Mutating a nanobody against bacterial thioredoxin

Target, bacterial thioredoxin: MVQLTRENFDEEVTEAVGRVLVDFWGPGCGPCRVMESVLEAVAARHPEVKVAQLDVAEHPDIAWAFRIVSVPTLLLFRDGVPVGEIVGAVPASRVEKLLAAA

Starting nanobody (VHH): QVQLQESGGGLVQAGGSLRLSCAASGTLSGINLMGWYRQAPGKEREFVAAIFSNGITLYADSVKGRFTISRDNAKNTVYLQMNSLKPEDTAVYYCAVIDRDTETGEKYEYWGQGTQVTVSS

Modelled complex:
């Protein structure tokens, strides 16, 4: 999975064509680890979808800009535009449903 | 409606400490981010610290190890303990809250009027 920073966020997400699924996570967050495992499985089944992660503790300015108020939070982008959100850890089937709707 | 009231700013000698408080009036959901930004004269507003409802904290690199953010959920109040203050910390400090409606997912952003912190050398 792609690790997002201030330096690559625009290239990897806002300027990217297609779907990008971004996991906003933080240290000391048990549900964030559950969600990471779910996303690894989803990424394996959907090679056409870019799956990326952002550490909110390392990049609090980005987390604030996207109004992340809880971790884990999953944002789906399509052609650089946010089109879906899941708050909290969820099963892979819920993530698959989000992808199918976009 | 939610209103934010900051307190605790003032003048302090370099190396000293201040504690800022920000109380939210009105009703917040259980899912929100509370934090502090600051703005020095002639500069853009910059992030200082934030704390999630579950206690996870975020800090700007410039304040790590010197500032501590905390919150009292029963009082809807966020605190910023500022130790080892430097003249570079001189700014107006703004309280901010992003509150998420648990049913609709809509997010509401609230800002205080700011409190001046001045650190003399």
């Amino acid at each position: 999975m792609v690790q997002l920073t201030r330096e690559n966020f625009d290239e990897e997400v806002t300027e990217a064509v297609g779907r990008v699924l971004v996991d906003f996570w933080g240290p000391g967050c048990g549900p964030c680890r559950v969600m990471e495992s779910v996303l690894e499985a989803v990424a394996a089944r959907h090679p056409e979808v870019k799956v990326a992660q952002l550490d909110v503790a390392e990049h609090p300015d980005i987390a604030w800009a996207f109004r992340i108020v809880s971790v884990p939070t999953l944002l789906l982008f399509r052609d650089g535009v946010p089109v879906g959100e899941i708050v909290g850890a969820v099963p892979a089937s819920r993530v698959e449903k989000l992808l199918a709707a976009a | 409606q939610v209103q934010l009231q900051e307190s605790g700013g003032g003048l302090v000698q370099a190396g000293g400490s201040l504690r800022l408080s920000c109380a939210a009036s009105g009703t917040l959901s259980g899912i929100n981010l509370m934090g502090w930004y600051r703005q020095a004269p002639g500069k853009e507003r910059e992030f200082v610290a934030a704390i999630f409802s579950n206690g996870i904290t975020l800090y700007a690199d410039s304040v790590k190890g010197r500032f501590t953010i905390s919150r009292d959920n029963a009082k809807n109040t966020v605190y910023l303990q500022m130790n080892s203050l430097k003249p570079e910390d001189t700014a107006v400090y703004y309280c901010a809250v992003i509150d998420r409606d648990t049913e609709t997912g809509e997010k509401y952003e609230y800002w205080g009027q700011g409190t001046q912190v001045t650190v003399s050398s």

Residues are numbered sequentially along each chain, without an antibody numbering scheme. All structures and binding changes here were computed from modelled interfaces, and none was measured.

The site included thioredoxin's helical Pro60 and Trp64, loop residues Val56, Ala57 and Arg67 through Val71, and strand residues Glu85 and Val87. At the start, the nanobody's Leu33, Tyr37, Ala96 and Ile98 lay against target Trp64, while its Phe47 and Leu58 met Pro60. Binder Ile31 and Phe52 touched the loop around Val69, and CDR3 made salt bridges to target Arg67 and Glu85. Each design was compared with the best one so far, called the parent sequence.

Design 1. L58K was predicted to impair binding severely. The binder's Leu58, in CDR2, had rested on target Val56, Ala57 and Pro60, whereas the lysine variant could not be placed reliably on the target. Putting a charge against that nonpolar patch was probably costly, and leucine stayed.

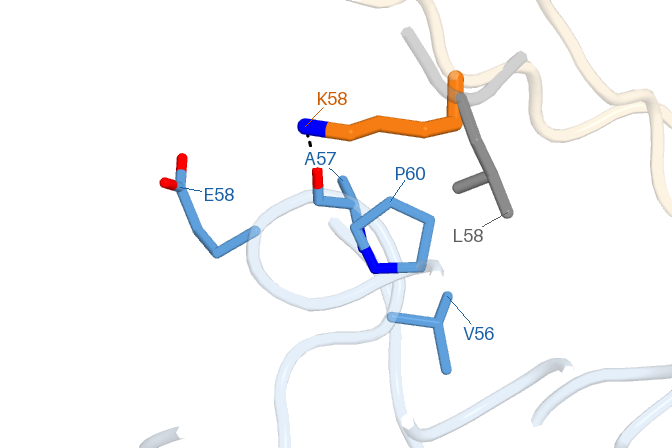
L58K near target Val56, Ala57, Glu58 and Pro60, with the old side chain gray, the new one orange and target residues blue. In every panel, a dashed line is a polar contact in that particular model; the text follows the consensus of the predictions, so the two can differ.

Design 2. The I31V variant was indistinguishable from the parent sequence in modelled binding. Ile31 in CDR1 had leaned on target Val69, and the shorter valine only grazed Val69 and Ser70. That isoleucine contact apparently contributed little, and the mutation was not kept.

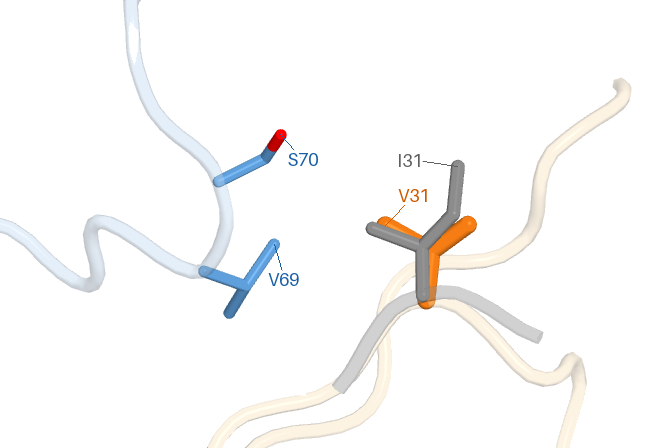
I31V beside target Val69 and Ser70.

Design 3. For F52L with L58Y, the computed change in binding was negligible. In CDR2, Leu52 kept the phenylalanine's contacts with target Val69, Ser70 and Val71 but lost Val56, while Tyr58 held Val56 and Ala57 but lost Pro60. Elsewhere, binder Ser53 gained a backbone hydrogen bond to Val69, Ile56 reached target Cys29, and Trp111 reached target Trp64. Gains and losses may have cancelled, and neither mutation was carried forward.

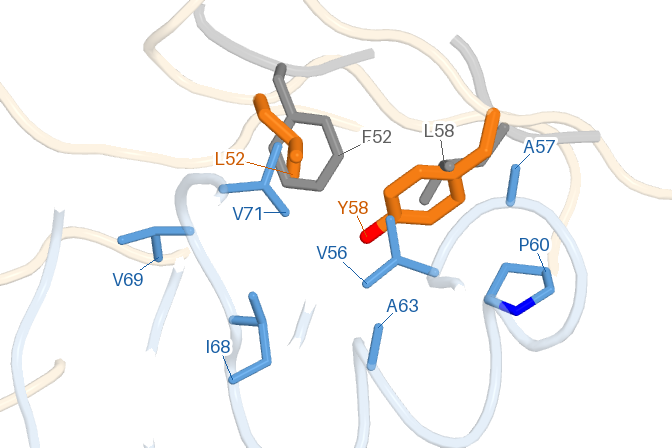
F52L and L58Y among target Val56, Ala57, Pro60, Ala63, Ile68, Val69 and Val71.

Design 4. Introducing E109Q left predicted binding about where it had been. Glu109 in CDR3 had formed a salt bridge with target Arg67, and neutral glutamine merely brushed Arg67 and Trp64. Binder Phe52 and Ile56 picked up target Ile68 and Cys29, respectively. Either the bridge was worth little or those contacts made up for it. Glutamate remained.

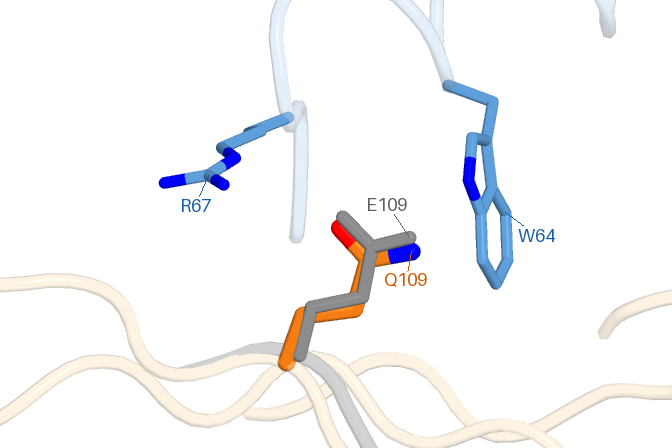
E109Q next to target Trp64 and Arg67.

Design 5. I56M came out as a probable improvement in the model. The binder's Ile56, in CDR2, had only skimmed target Pro27, Cys29 and Val71, whereas methionine settled against Val71. Its longer, unbranched side chain plausibly reached a surface that isoleucine could not cover well. This became the parent sequence.

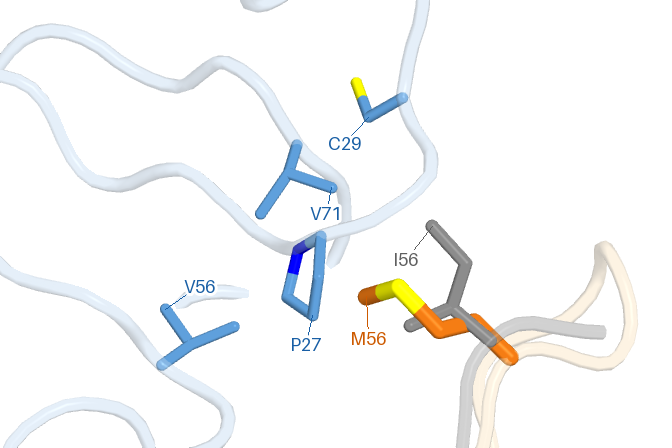
I56M with target Pro27, Cys29, Val56 and Val71.

Design 6. Set against the new parent sequence, N32E was computed to bind less well. Asn32 in CDR1 had hardly touched target Val69, and glutamate pressed against it. Meanwhile, binder Phe52 lost target Val56, and Arg100 lost both Val69 and its salt bridge to Glu85. A carboxylate beside a nonpolar residue may have unsettled the neighbouring side chains. The mutation was dropped.

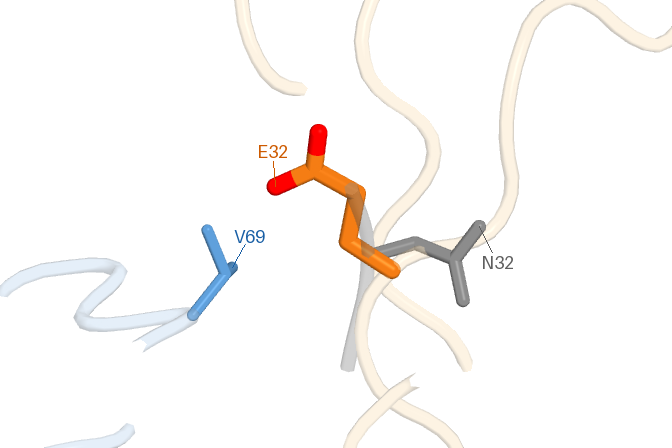
N32E beside target Val69.

Design 7. The predicted effect of L58E was a large decrease in binding. Glutamate still lay against target Val56 and Pro60 but gave up leucine's contact with Ala57. With lysine also faring badly, the likely problem was shielding a charge of either sign from water at this patch. Leu58 was retained.

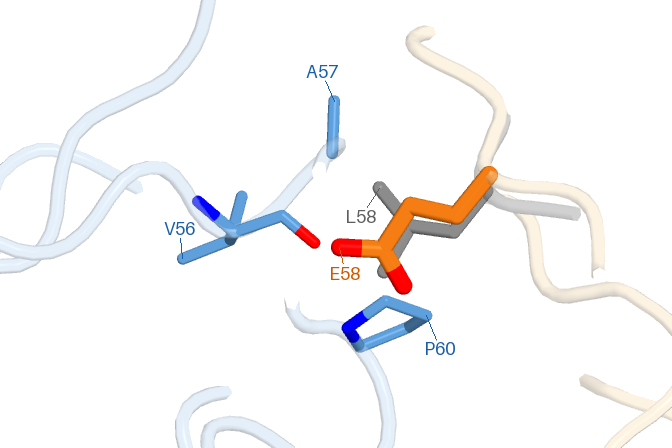
L58E facing target Val56, Ala57 and Pro60.

Design 8. Introducing L33Q and I98W together sharply lowered predicted binding. Leu33 in CDR1 and Ile98 in CDR3 had both contacted target Trp64 and Val69, with Ile98 also touching Arg67. The double mutant had no dependable modelled placement. Added polarity at 33, added bulk at 98 or both could have spoiled this hydrophobic cluster, and both mutations were discarded.

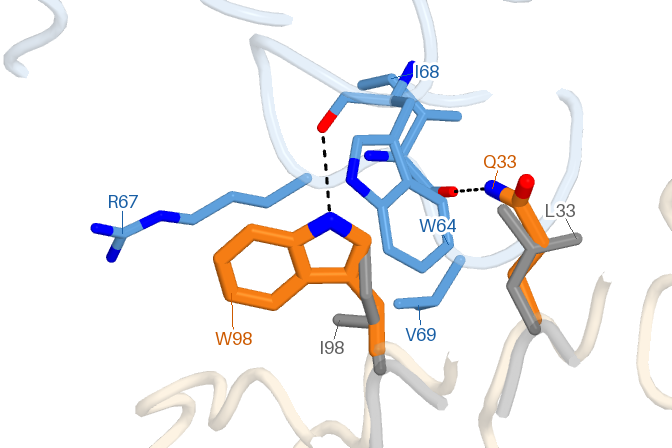
L33Q and I98W near target Trp64, Arg67, Ile68 and Val69.

Design 9. N32V was a probable wash in the calculations. Valine made no consistent target contact where asparagine had grazed Val69, and binder Phe52 regained target Val71. Position 32 seemed to offer little direct binding, although glutamate there had been disruptive. The parent sequence stood.

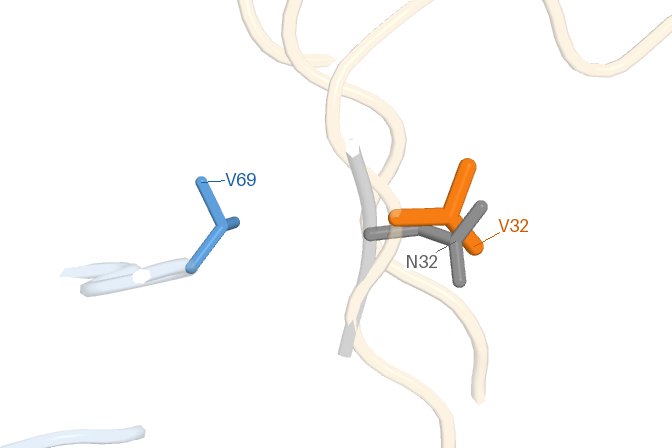
N32V near target Val69.

Design 10. The variant carrying I31M and F52M was predicted to outperform the parent sequence. Met31 kept isoleucine's contact with target Val69 and extended to Val87. Met52 retained Val56, Val69 and Ser70 and added Ile68 and Val71. Binder Ser53 also gained hydrogen bonding to the Val69 backbone. Flexible side chains may have let the loops nestle closer, though neither mutation could be credited alone. Both entered the parent sequence.

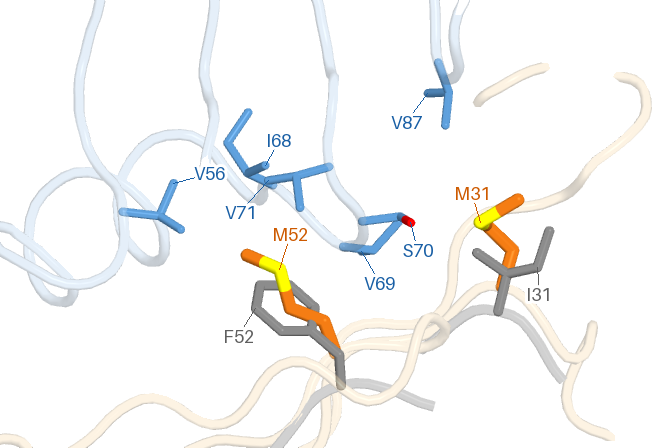
I31M and F52M against target Val56, Ile68, Val69, Ser70, Val71 and Val87.

Design 11. For L58D, the computed change in binding was a steep drop. The short, charged aspartate touched only target Pro60, losing Val56 and Ala57. Binder Met52 also lost Ile68, and Ser53 lost its hydrogen bonding to Val69. This again suggested that the patch disfavored charge, and leucine was kept.

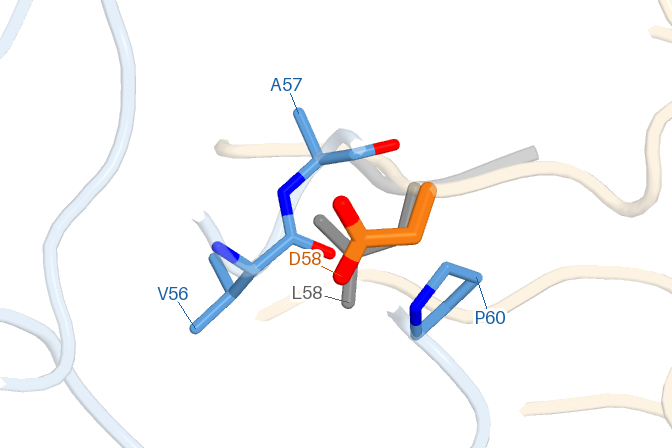
L58D facing target Val56, Ala57 and Pro60.

Design 12. Introducing M52F with N54D left expected binding essentially intact. Phenylalanine held target Val69 and Ser70 but lost methionine's contacts with Val56, Ile68 and Val71. Asp54, also in CDR2, made no lasting contact where asparagine had skimmed Ser70 and Val71, and binder Ser53 lost its hydrogen bonding to Val69. The contacts did not explain why these losses cost so little. Neither mutation was adopted.

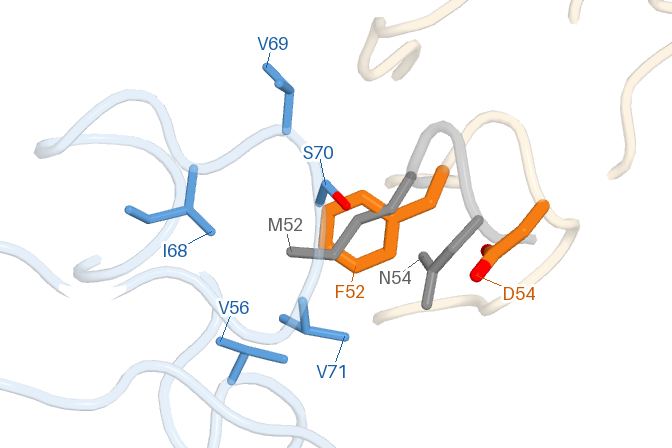
M52F and N54D near target Val56, Ile68, Val69, Ser70 and Val71.

Design 13. G35Q registered as a major impairment in the model. Gly35 in CDR1 had scarcely touched target Trp64. Glutamine made firm contact, but binder Ala96 and Ile98 both lost that ring, and Ser53 lost a hydrogen bond to Val69. The new side chain probably occupied room that the tryptophan needed, so glycine stayed.

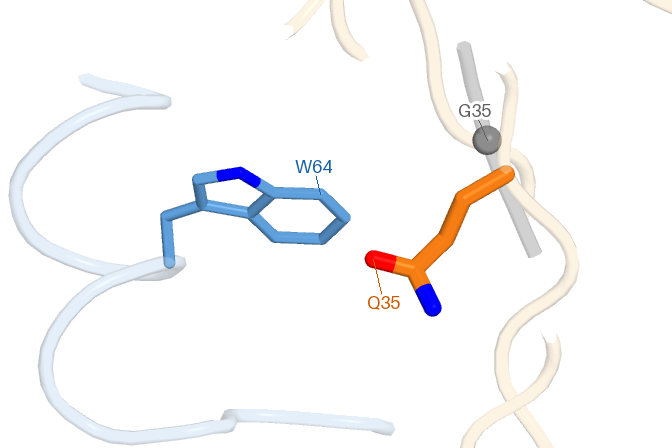
G35Q beside target Trp64.

Design 14. Compared with the parent sequence, K107G was inferior in predicted binding. Lys107 in CDR3 had lain along target Arg67, hydrogen bonded to its backbone and formed a salt bridge with Glu85. Glycine kept only a faint touch on Arg67. Binder Arg100 took up a hydrogen bond to the Arg67 backbone, but Met52 lost Val56 and Ile68, and Ser53 lost its backbone-to-backbone bond with Val69. Lysine appeared to anchor this edge of the site and was retained.

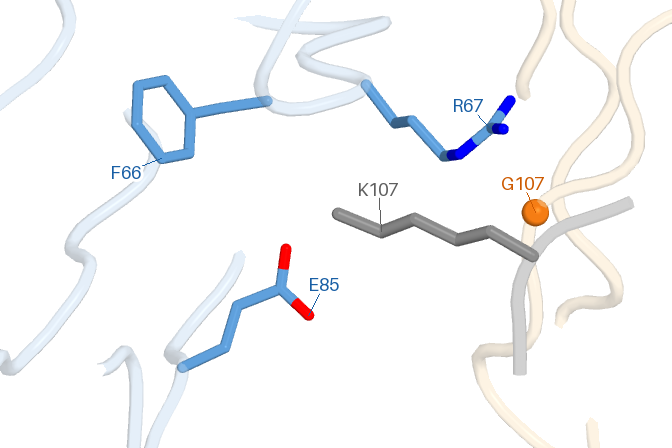
K107G near target Phe66, Arg67 and Glu85.

Design 15. The computed effect of S53A was an increase in binding. Ser53 in CDR2 had bonded to the backbone of target Val69 through its own backbone and, apparently, its hydroxyl. Alanine kept only the backbone pairing, so the contacts alone did not account for the gain. Perhaps the hydroxyl had not repaid the cost of leaving water. This became the parent sequence.

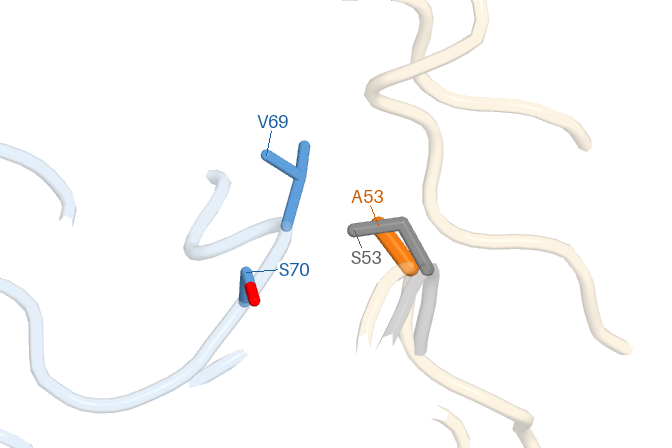
S53A beside target Val69 and Ser70.

Design 16. Introducing L33W made no clear difference to modelled binding. Tryptophan contacted target Trp64 and Val69, as leucine had. Binder Glu109 and Trp111 gained Trp64, and the Asn54 backbone bonded to target Ser70. However, binder Ala50 lost Trp64, Met52 lost Val56, and Leu58 lost Pro60. The larger ring seemed to redistribute the packing without improving it, and it was not kept.

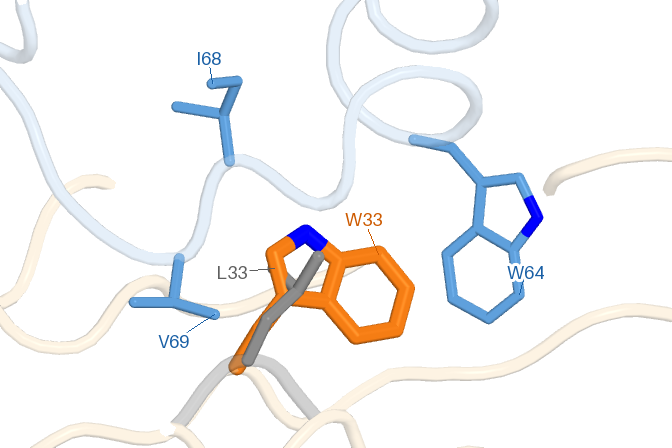
L33W with target Trp64, Ile68 and Val69.

The best design came from design 15 and carried I31M, F52M, S53A and I56M. It was predicted to bind far better than the starting nanobody, with a confidently modelled interface.

Final sequence: QVQLQESGGGLVQAGGSLRLSCAASGTLSGMNLMGWYRQAPGKEREFVAAIMANGMTLYADSVKGRFTISRDNAKNTVYLQMNSLKPEDTAVYYCAVIDRDTETGEKYEYWGQGTQVTVSS

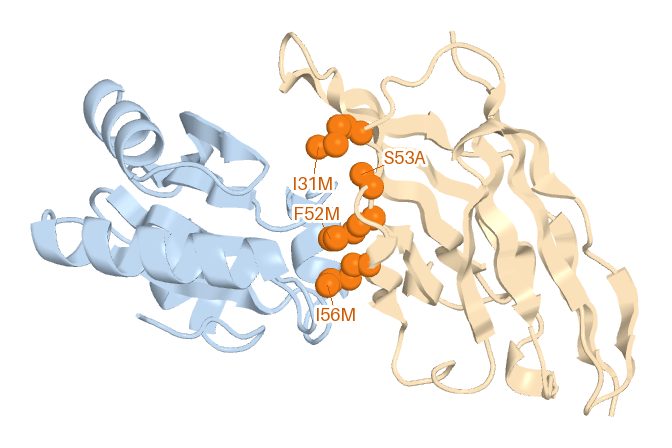
The final complex, with thioredoxin pale blue, the nanobody pale orange and side chains that differ from the start as orange spheres.

Overall, the predictions favored a hydrophobic face around target Trp64 and Val69. Binder Leu33, Tyr37, Ala50, Ala96 and Ile98 surrounded the tryptophan, with Gly35 apparently leaving it room. Position 33 tolerated a larger nonpolar residue, while glutamine there combined with tryptophan at 98 fared badly. Binder Phe47 and Leu58 covered Pro60, and position 58 called for an uncharged, largely nonpolar side chain.

Along the target's Ile68 to Val71 loop and its surroundings, the model favored flexible nonpolar residues: Met56 on Val71 and Gly26, and, as a pair, Met31 on Val87 with Met52 along the loop. Position 53 did better with alanine, which kept the backbone bond to Val69. At the charged edge, Lys107 was worth keeping for Arg67 and Glu85, alongside Arg100, whereas Glu109 could be neutralized. The changes to avoid, by these predictions, were a charge at 58, glutamate at 32, a bulky side chain such as glutamine at 35, and removal of the lysine side chain at 107.